Designing a minibinder against a carboxymuconolactone decarboxylase-like protein

The target was a carboxymuconolactone decarboxylase-like domain-containing protein from Pseudomonadota, or possibly one domain of it: MSDLVPLSDADWPGGIADMLPGFAGRLDIYRVMAHHPRLLRAWSDLRQHVVVDTTLGLERSEVVILRTGVRHGSDYEWGHHVSRARKLGMAEARIASIKGPLEEMTPEDATLAGAVDALLERSRLTPAQQAGVEALVGREGMFDLMATVGFYTVLAFIANSAGLTLDANIRAELEKTPAP

The starting design was a 94-residue minibinder: SLEDRIKAAIAKLQEERRKLQAVKDKLKAAIASGGSNAAEIARLREEIAVLRKIIHALKLRIFGLLFQWKKSGEPSSEAYEELLEKVHEDEIVP

Predicted starting complex, target first:
């Protein structure tokens, strides 16, 4: 049993008190990261870019996030980002396809998911993958893809090591409409 | 009041969010028309970066005010969550 429990409001570190009303106090993964408050504060600027302001666009970002989560076996990331993908209007069949073989995805989704696979397996893109990714999302988008894979790899390490379960609101949502 | 200050800051946040969306739409259109004006595309990207920094700073300030407001014991849970939801619009994901 992991003792990396999400910090309660009562145990919230004083040095990041201003972060409690924000994203960090509303997501159990960040209540776990709050065990290291200096890390969480530094993390928040990167999160703003990677999660909110990404040059990938939100739908393409979800493809990268979902594939990364599947590859790390992070049910926490999968559940949260299935919820976000649905709110963006992504079709159920498209979301489901991200768990499966590249050839059953759209060509654009396969390009992104294939890049995720290459980064996780080999820590690099081939020249052909680099060209394909840049053609789809631009050079800045290619760097945002790499940053997103790294970002969610760290979150998967934390969530899996902590044995983290879904936040209650997401669990309730997925009980009504199961994730693929 | 602290509540009035929070509401005013949220209104400012929503105005800056509208400006950001308008600039994003202009950038999308400029790229879709072939991207022939690289100077305009660069200027729009810079404007987006500036607006993102303004919005981020506003959000952090509002969260600080919300923290003080909740700590004061003044708001009901419902009143607090109502204003908090306006700040968090589409951002509560890992």
């Amino acid at each position: 049993m992991s003792d990396l429990v999400p910090l309660s409001d009562a145990d919230w570190p004083g040095g990041i008190a201003d972060m409690l009303p924000g994203f960090a106090g509303r997501l159990d993964i960040y209540r776990v990261m709050a065990h290291h408050p200096r890390l969480l504060r530094a993390w928040s600027d990167l999160r703003q870019h990677v999660v909110v302001d990404t040059t990938l666009g939100l739908e393409r970002s979800e493809v990268v996030i979902l594939r990364t989560g599947v590859r790390h076996g992070s049910d926490y990331e999968w559940g949260h980002h299935v919820s976000r993908a649905r709110k963006l209007g992504m079709a159920e069949a498209r979301i489901a396809s991200i768990k499966g073989p590249l050839e059953e995805m759209t060509p654009e989704d396969a390009t992104l998911a294939g890049a995720v696979d290459a980064l996780l397996e080999r820590s690099r893109l081939t020249p052909a993958q680099q060209a394909g990714v840049e053609a789809l999302v631009g050079r800045e988008g290619m760097f945002d893809l790499m940053a997103t894979v790294g970002f969610y790899t760290v979150l998967a390490f934390i969530a899996n090591s902590a044995g983290l379960t879904l936040d209650a609101n997401i669990r309730a949502e997925l009980e009504k409409t199961p994730a693929p | 009041s602290l509540e009035d200050r929070i509401k005013a800051a949220i209104a400012k946040l929503q105005e800056e969010r509208r400006k950001l969306q308008a600039v994003k739409d202009k950038l999308k259109a400029a790229i879709a028309s072939g991207g022939s004006n690289a100077a305009e595309i660069a200027r729009l990207r810079e404007e987006i970066a500036v607006l993102r920094k303004i919005i981020h700073a506003l959000k952090l300030r509002i969260f600080g005010l919300l923290f003080q407001w909740k700590k004061s014991g003044e708001p009901s849970s419902e009143a607090y969550e109502e204003l908090l939801e306006k700040v968090h619009e589409d951002e509560i994901v890992p």

The binder met the site with two helices and its C-terminal tail. On helix 2, Phe63 and Phe67 covered the target patch formed by Ala17, Pro21 and Gly22, while His56 and Arg52 faced the target's polar Asp45, Gln48 and Asp53. On helix 3, Leu84 and His88 also met target Pro21, and Glu81 and Glu85 formed salt bridges with target Arg26. The tail, Glu91 to Pro94, hydrogen-bonded through its backbone to target Arg47 and Tyr152.

A script chose the mutations, applying each set to the best design so far. All structures and effects on binding were computational predictions, with nothing measured in the laboratory.

Step 1. Y80L/I92M was a poorer predicted binder than the starting design. Tyr80, on helix 3, had only grazed target Pro21, whereas Ile92 in the tail had rested against target Arg26 and Leu27. The mutant could not be placed reliably on the target. Flexible methionine may have steadied the tail less well than branched isoleucine, but either mutation could have been responsible.

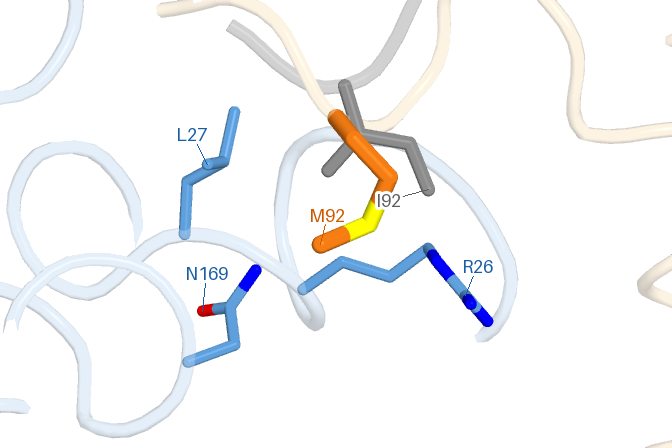
I92M beside target Arg26, Leu27 and Asn169, with the old side chain in gray, the new one in orange and target residues in blue. Only one of the repeated predictions is pictured each time, with dashes for its possible hydrogen bonds; the text follows the consensus of the predictions, so the two can differ.

Step 2. L84E/H88S, both on helix 3, gave a poorer predicted binder with no dependable bound structure. Leu84 had lain against target Pro21, and His88 had hydrogen-bonded to that proline's backbone while touching target Gly22 and Arg26. A charged glutamate is an unlikely partner for a nonpolar proline ring, and serine may have been too short to keep the hydrogen bond.

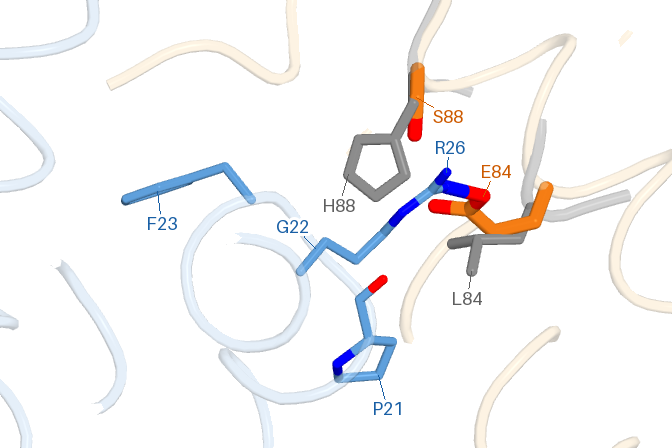
H88S and L84E with target Pro21, Gly22, Phe23 and Arg26.

Step 3. F67S/E85M left predicted binding about the same and was not kept. Phe67 had covered target Ala17 and Pro21, which the small serine merely brushed. Uncharged Met85 gave up the salt bridge to target Arg26 and scarcely reached it. Apparently neither the aromatic ring nor this charge pair was essential, perhaps because binder Glu81 still paired with the arginine.

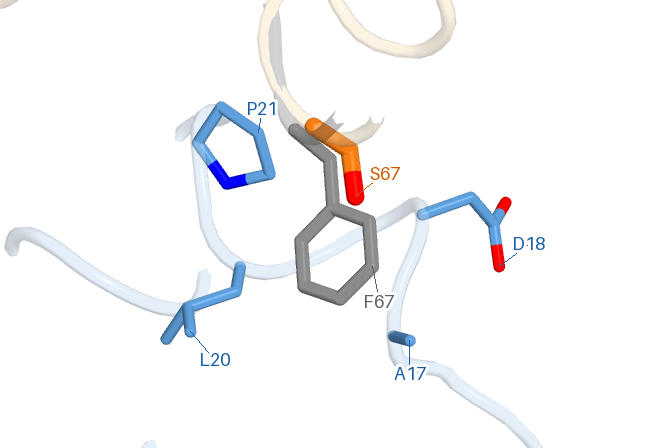
F67S near target Ala17, Asp18, Leu20 and Pro21.

Step 4. With R52V/E81L/L84E, the design became a poorer predicted binder. The mutations removed the charges that had paired Arg52 with target Asp53 and Glu81 with target Arg26, and again put glutamate where leucine had met target Pro21. No convincing complex emerged. L84E had now appeared in two setbacks, though never alone.

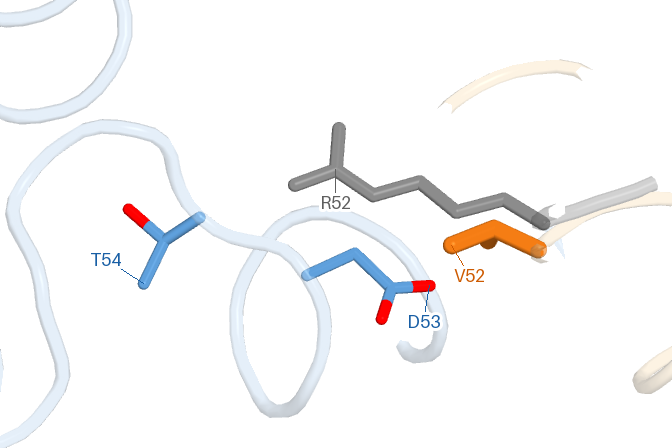
R52V beside target Asp53 and Thr54.

Step 5. F63Y/Y80T/V93T produced a poorer predicted binder whose position on the target was uncertain. Phe63 had sat on target Pro21 and Gly22, Tyr80 at the edge of that patch, and Val93 against target His81 and Arg84. The mutations at 63 and 93 each brought a hydroxyl to a packing position. Burying such a group without a hydrogen-bond partner is costly, which could explain the result.

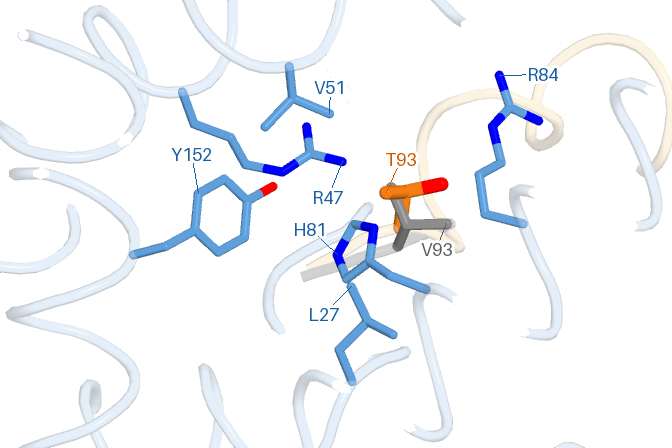
V93T among target residues including Arg47, His81, Arg84 and Tyr152.

Step 6. P94D was a comparable predicted binder, so the starting design stayed. The terminal proline had nestled against target Ile29, Tyr76 and His80. Aspartate instead made a salt bridge with target Arg47 and a hydrogen bond to Tyr30, while its backbone kept the bond to Tyr152 and added one to His81. Elsewhere, binder Lys70 gained a salt bridge to target Asp9, but binder Glu81 and Ile92 lost interactions with target Arg26, and binder Arg52 lost its hydrogen bond to the target backbone. The gains and losses may have cancelled.

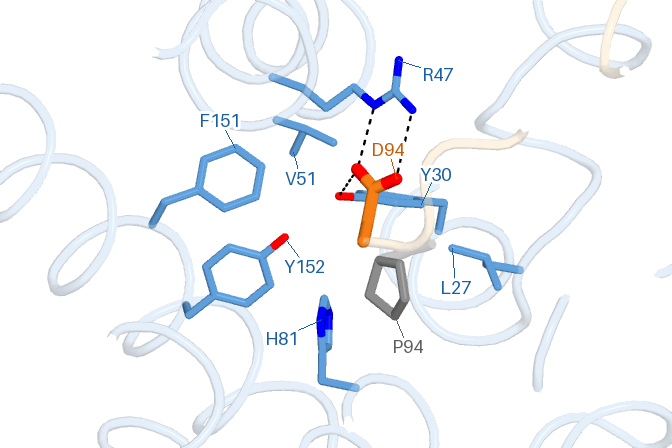
P94D with target residues including Tyr30, Arg47, His81 and Tyr152.

Step 7. F63L/G64A, on helix 2, made a better predicted binder and became the best design so far. Leu63 covered target Pro21 and Gly22 as phenylalanine had. Gly64 had skimmed target Asp18, and Ala64 made no lasting contact. Binder Leu84 and His88 even stopped packing against target Pro21 and Arg26, respectively, so the contacts do not explain the gain. Alanine may have stabilized the helix, or leucine may have fitted the patch more comfortably. Both were carried forward.

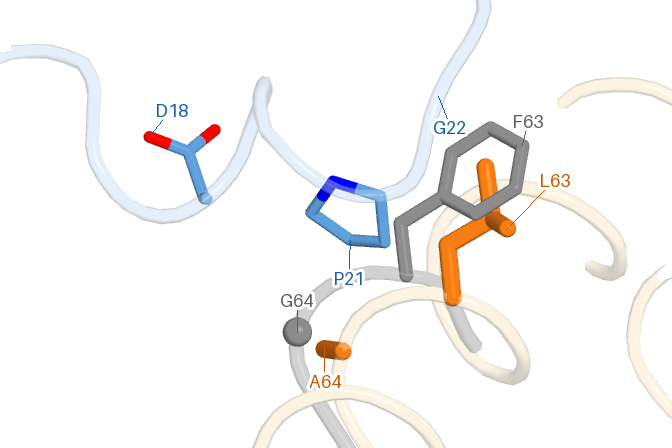
F63L and G64A beside target Asp18, Pro21 and Gly22.

Step 8. R52L/E81W/E91V was a far poorer predicted binder than the new best design, and no reliable complex was found. Arg52 and Glu81 had formed salt bridges with target Asp53 and Arg26, while Glu91 had touched target Val52 and bonded through its backbone to Arg47. Replacing all these charges with hydrophobic groups probably suited the charged surface badly, although no single mutation can be blamed.

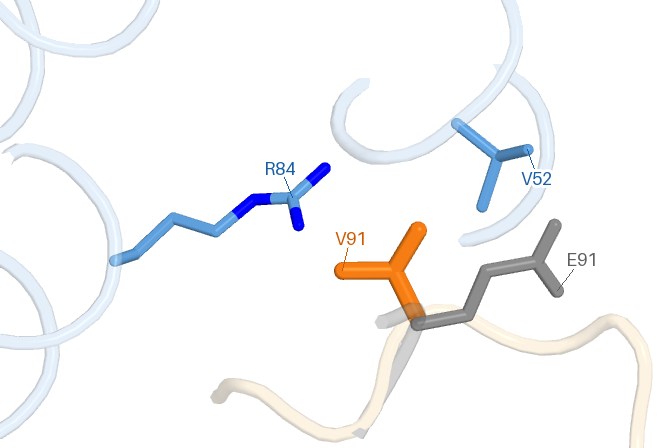
E91V with target Val52 and Arg84.

Step 9. E91D/I92L/V93Y, all in the tail, came out about level in predicted binding and was set aside. Asp91 traded contact with target Val52 for Gly22, Phe23 and a salt bridge to Arg47. Tyr93 kept the backbone bond to target Arg47 and added hydrogen bonds to Ser83 and Lys87. However, Leu92 largely gave up isoleucine's packing against target Phe23, Arg26 and Leu27, and binder Pro94 lost its backbone bond to target Tyr152. The new polar contacts seem only to have offset the losses.

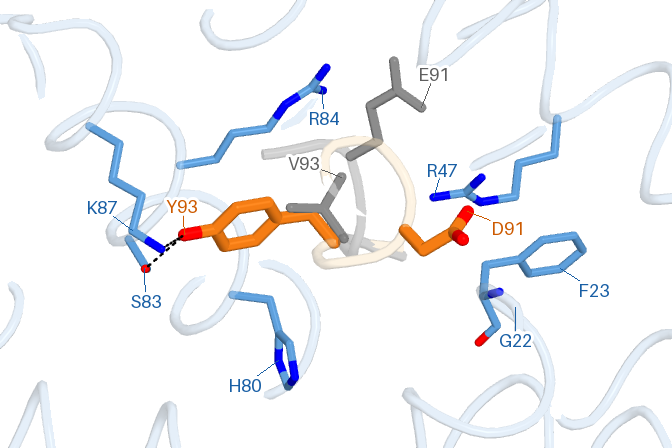
V93Y and E91D with target residues including Phe23, Arg47, Ser83 and Lys87.

Step 10. H88L/V93Q yielded a poorer predicted binder, without a trustworthy bound arrangement. Leucine's side chain could not replace the hydrogen bond from His88 to the backbone of target Pro21. Glutamine put a long polar group where compact valine had met target His81 and Arg84. Either change might have mattered.

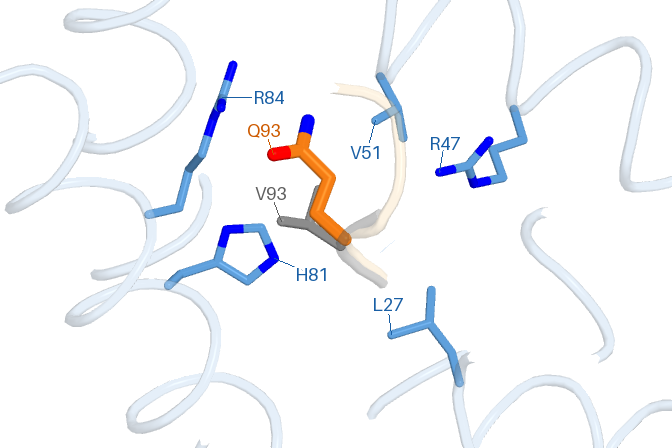
V93Q among target Leu27, Arg47, Val51, His81 and Arg84.

Step 11. F67Y/V93W/P94Q was a poorer predicted binder. Tyr67 retained contact with target Pro21 and added Ala17. Trp93 left target His81 and reached Ser83, Lys87 and Ile170, while Gln94 left target Tyr76 and His80 and hydrogen-bonded to His81. Their backbone bonds survived, but binder Ile92 came away from target Phe23 and Leu27. As in step 9, a large ring at 93 coincided with looser packing at 92, hinting that the tail had been pulled out of place.

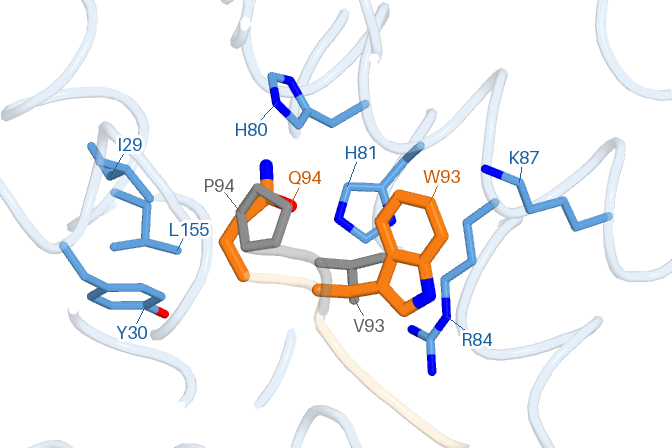
P94Q and V93W with target residues including Ile29, Tyr30, His81, Arg84 and Lys87.

Step 12. L63F/L84H resulted in a poorer predicted binder that could not be positioned with confidence. Leu63 had covered target Pro21 and Gly22, and Leu84 had by now been leaning on target Arg26. Restoring phenylalanine may have undone part of step 7. Since the starting design had tolerated that residue, though, the polar histidine at 84 was also a plausible cause.

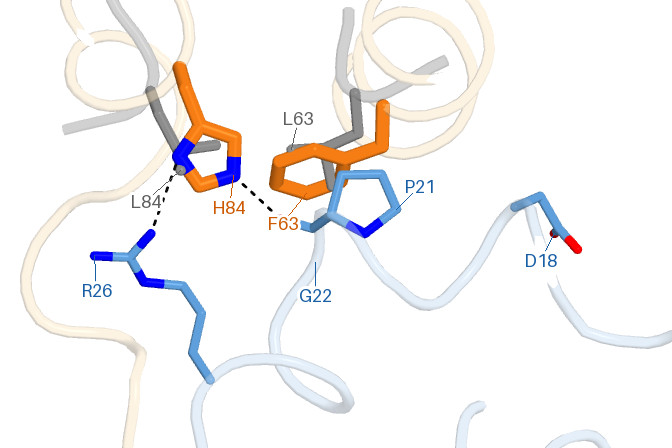
L84H and L63F near target Asp18, Pro21, Gly22 and Arg26.

Step 13. R52Q alone gave a better predicted binder and was carried forward. Arginine had made a salt bridge with target Asp53 and a hydrogen bond to its backbone, whereas glutamine simply rested against it. The contacts offer no clear reason for the improvement. It did show that the positive charge was dispensable here, so losing that charge need not have caused the setbacks in steps 4 and 8.

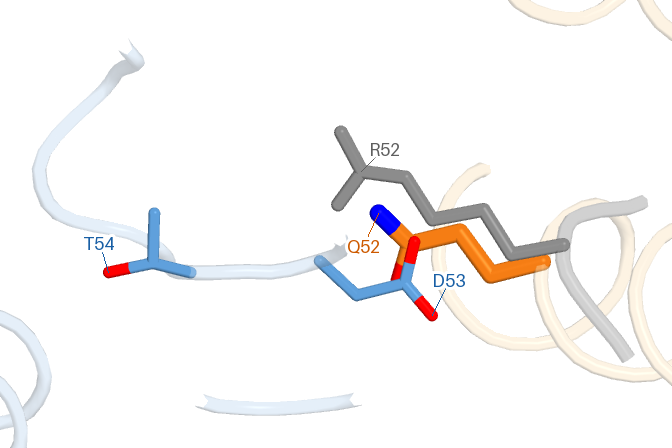
R52Q beside target Asp53 and Thr54.

Step 14. Y80H made the design a poorer predicted binder. Tyrosine had only a glancing contact with target Pro21, and histidine had no consistent target contact. Binder Leu63 also lost its packing against that proline. Tyr80 may therefore have supported the interface indirectly, by holding nearby side chains in position, which would fit the results with leucine and threonine in steps 1 and 5.

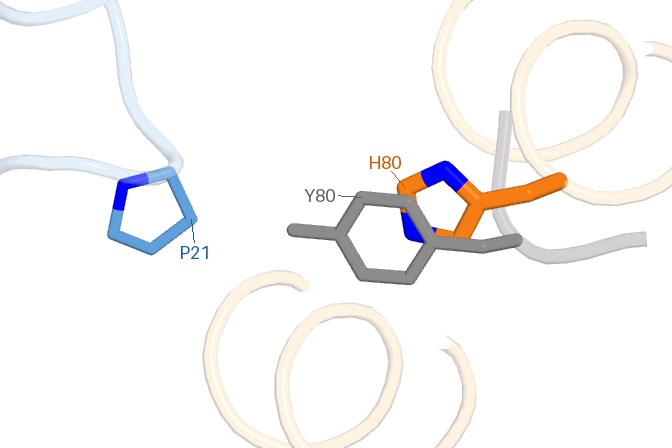
Y80H near target Pro21.

Step 15. H56W/L84V/H88N was a better predicted binder and was kept. In the best design so far, His56 had touched and hydrogen-bonded to target Gln48. The larger Trp56 spread across target Ser44 and Gln48 and hydrogen-bonded to Asp45. Val84 settled against target Pro21, which leucine had been only brushing, and Asn88 preserved the bond to that proline's backbone, though not the contact with Gly22. Binder Glu85 lost its salt bridge to target Arg26. Closer packing at 56 and 84 may have helped, but the mutations were not tested separately.

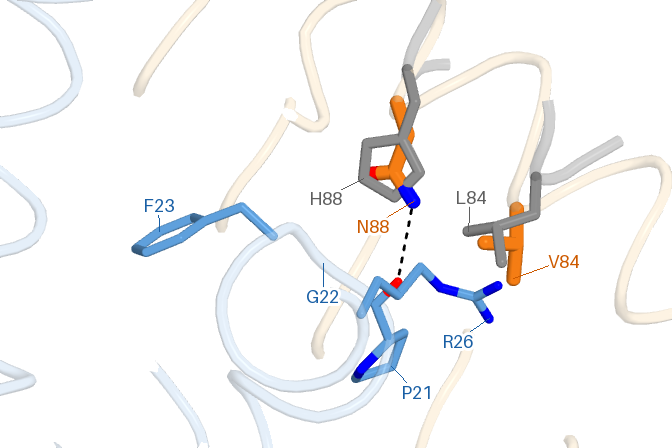
H88N and L84V with target Pro21, Gly22, Phe23 and Arg26.

The best design overall came from step 15 and carried R52Q/H56W/F63L/G64A/L84V/H88N. It was a far better predicted binder than the start, with a confidently modelled interface: SLEDRIKAAIAKLQEERRKLQAVKDKLKAAIASGGSNAAEIARLREEIAVLQKIIWALKLRILALLFQWKKSGEPSSEAYEELVEKVNEDEIVP

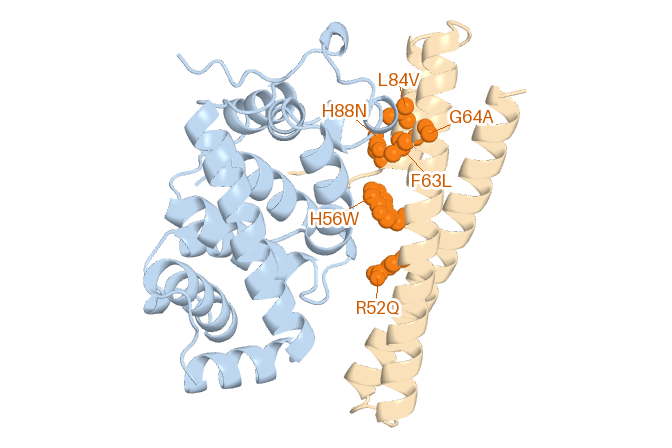
The whole final complex, with the target in pale blue, the binder in pale orange and the side chains that differ from the start as orange spheres.

Against this target, the predictions favor nonpolar cover for the Pro21 and Gly22 patch, supplied by leucine at binder position 63 and valine at 84. They also favor a side chain at 88, such as asparagine, that can donate a hydrogen bond to the proline's backbone. Binder Tyr80 appears worth keeping despite its slight contact, and Ala64 may help the helix. On the polar side of the site, the preferred design has glutamine at 52 beside target Asp53, tryptophan at 56 against target Ser44, Asp45 and Gln48, and Glu81 paired with target Arg26. Binder Phe67 and Glu85 seem less important.

In the tail, the predictions favor keeping the backbone bonds to target Arg47 and Tyr152, along with the compact, nonpolar Ile92, Val93 and Pro94, which no tested replacement improved on. The changes to avoid, mostly inferred from combined mutations, are polar residues at 84, side chains at 88 that cannot make the hydrogen bond, and wholesale replacement of interface charges with hydrophobic groups.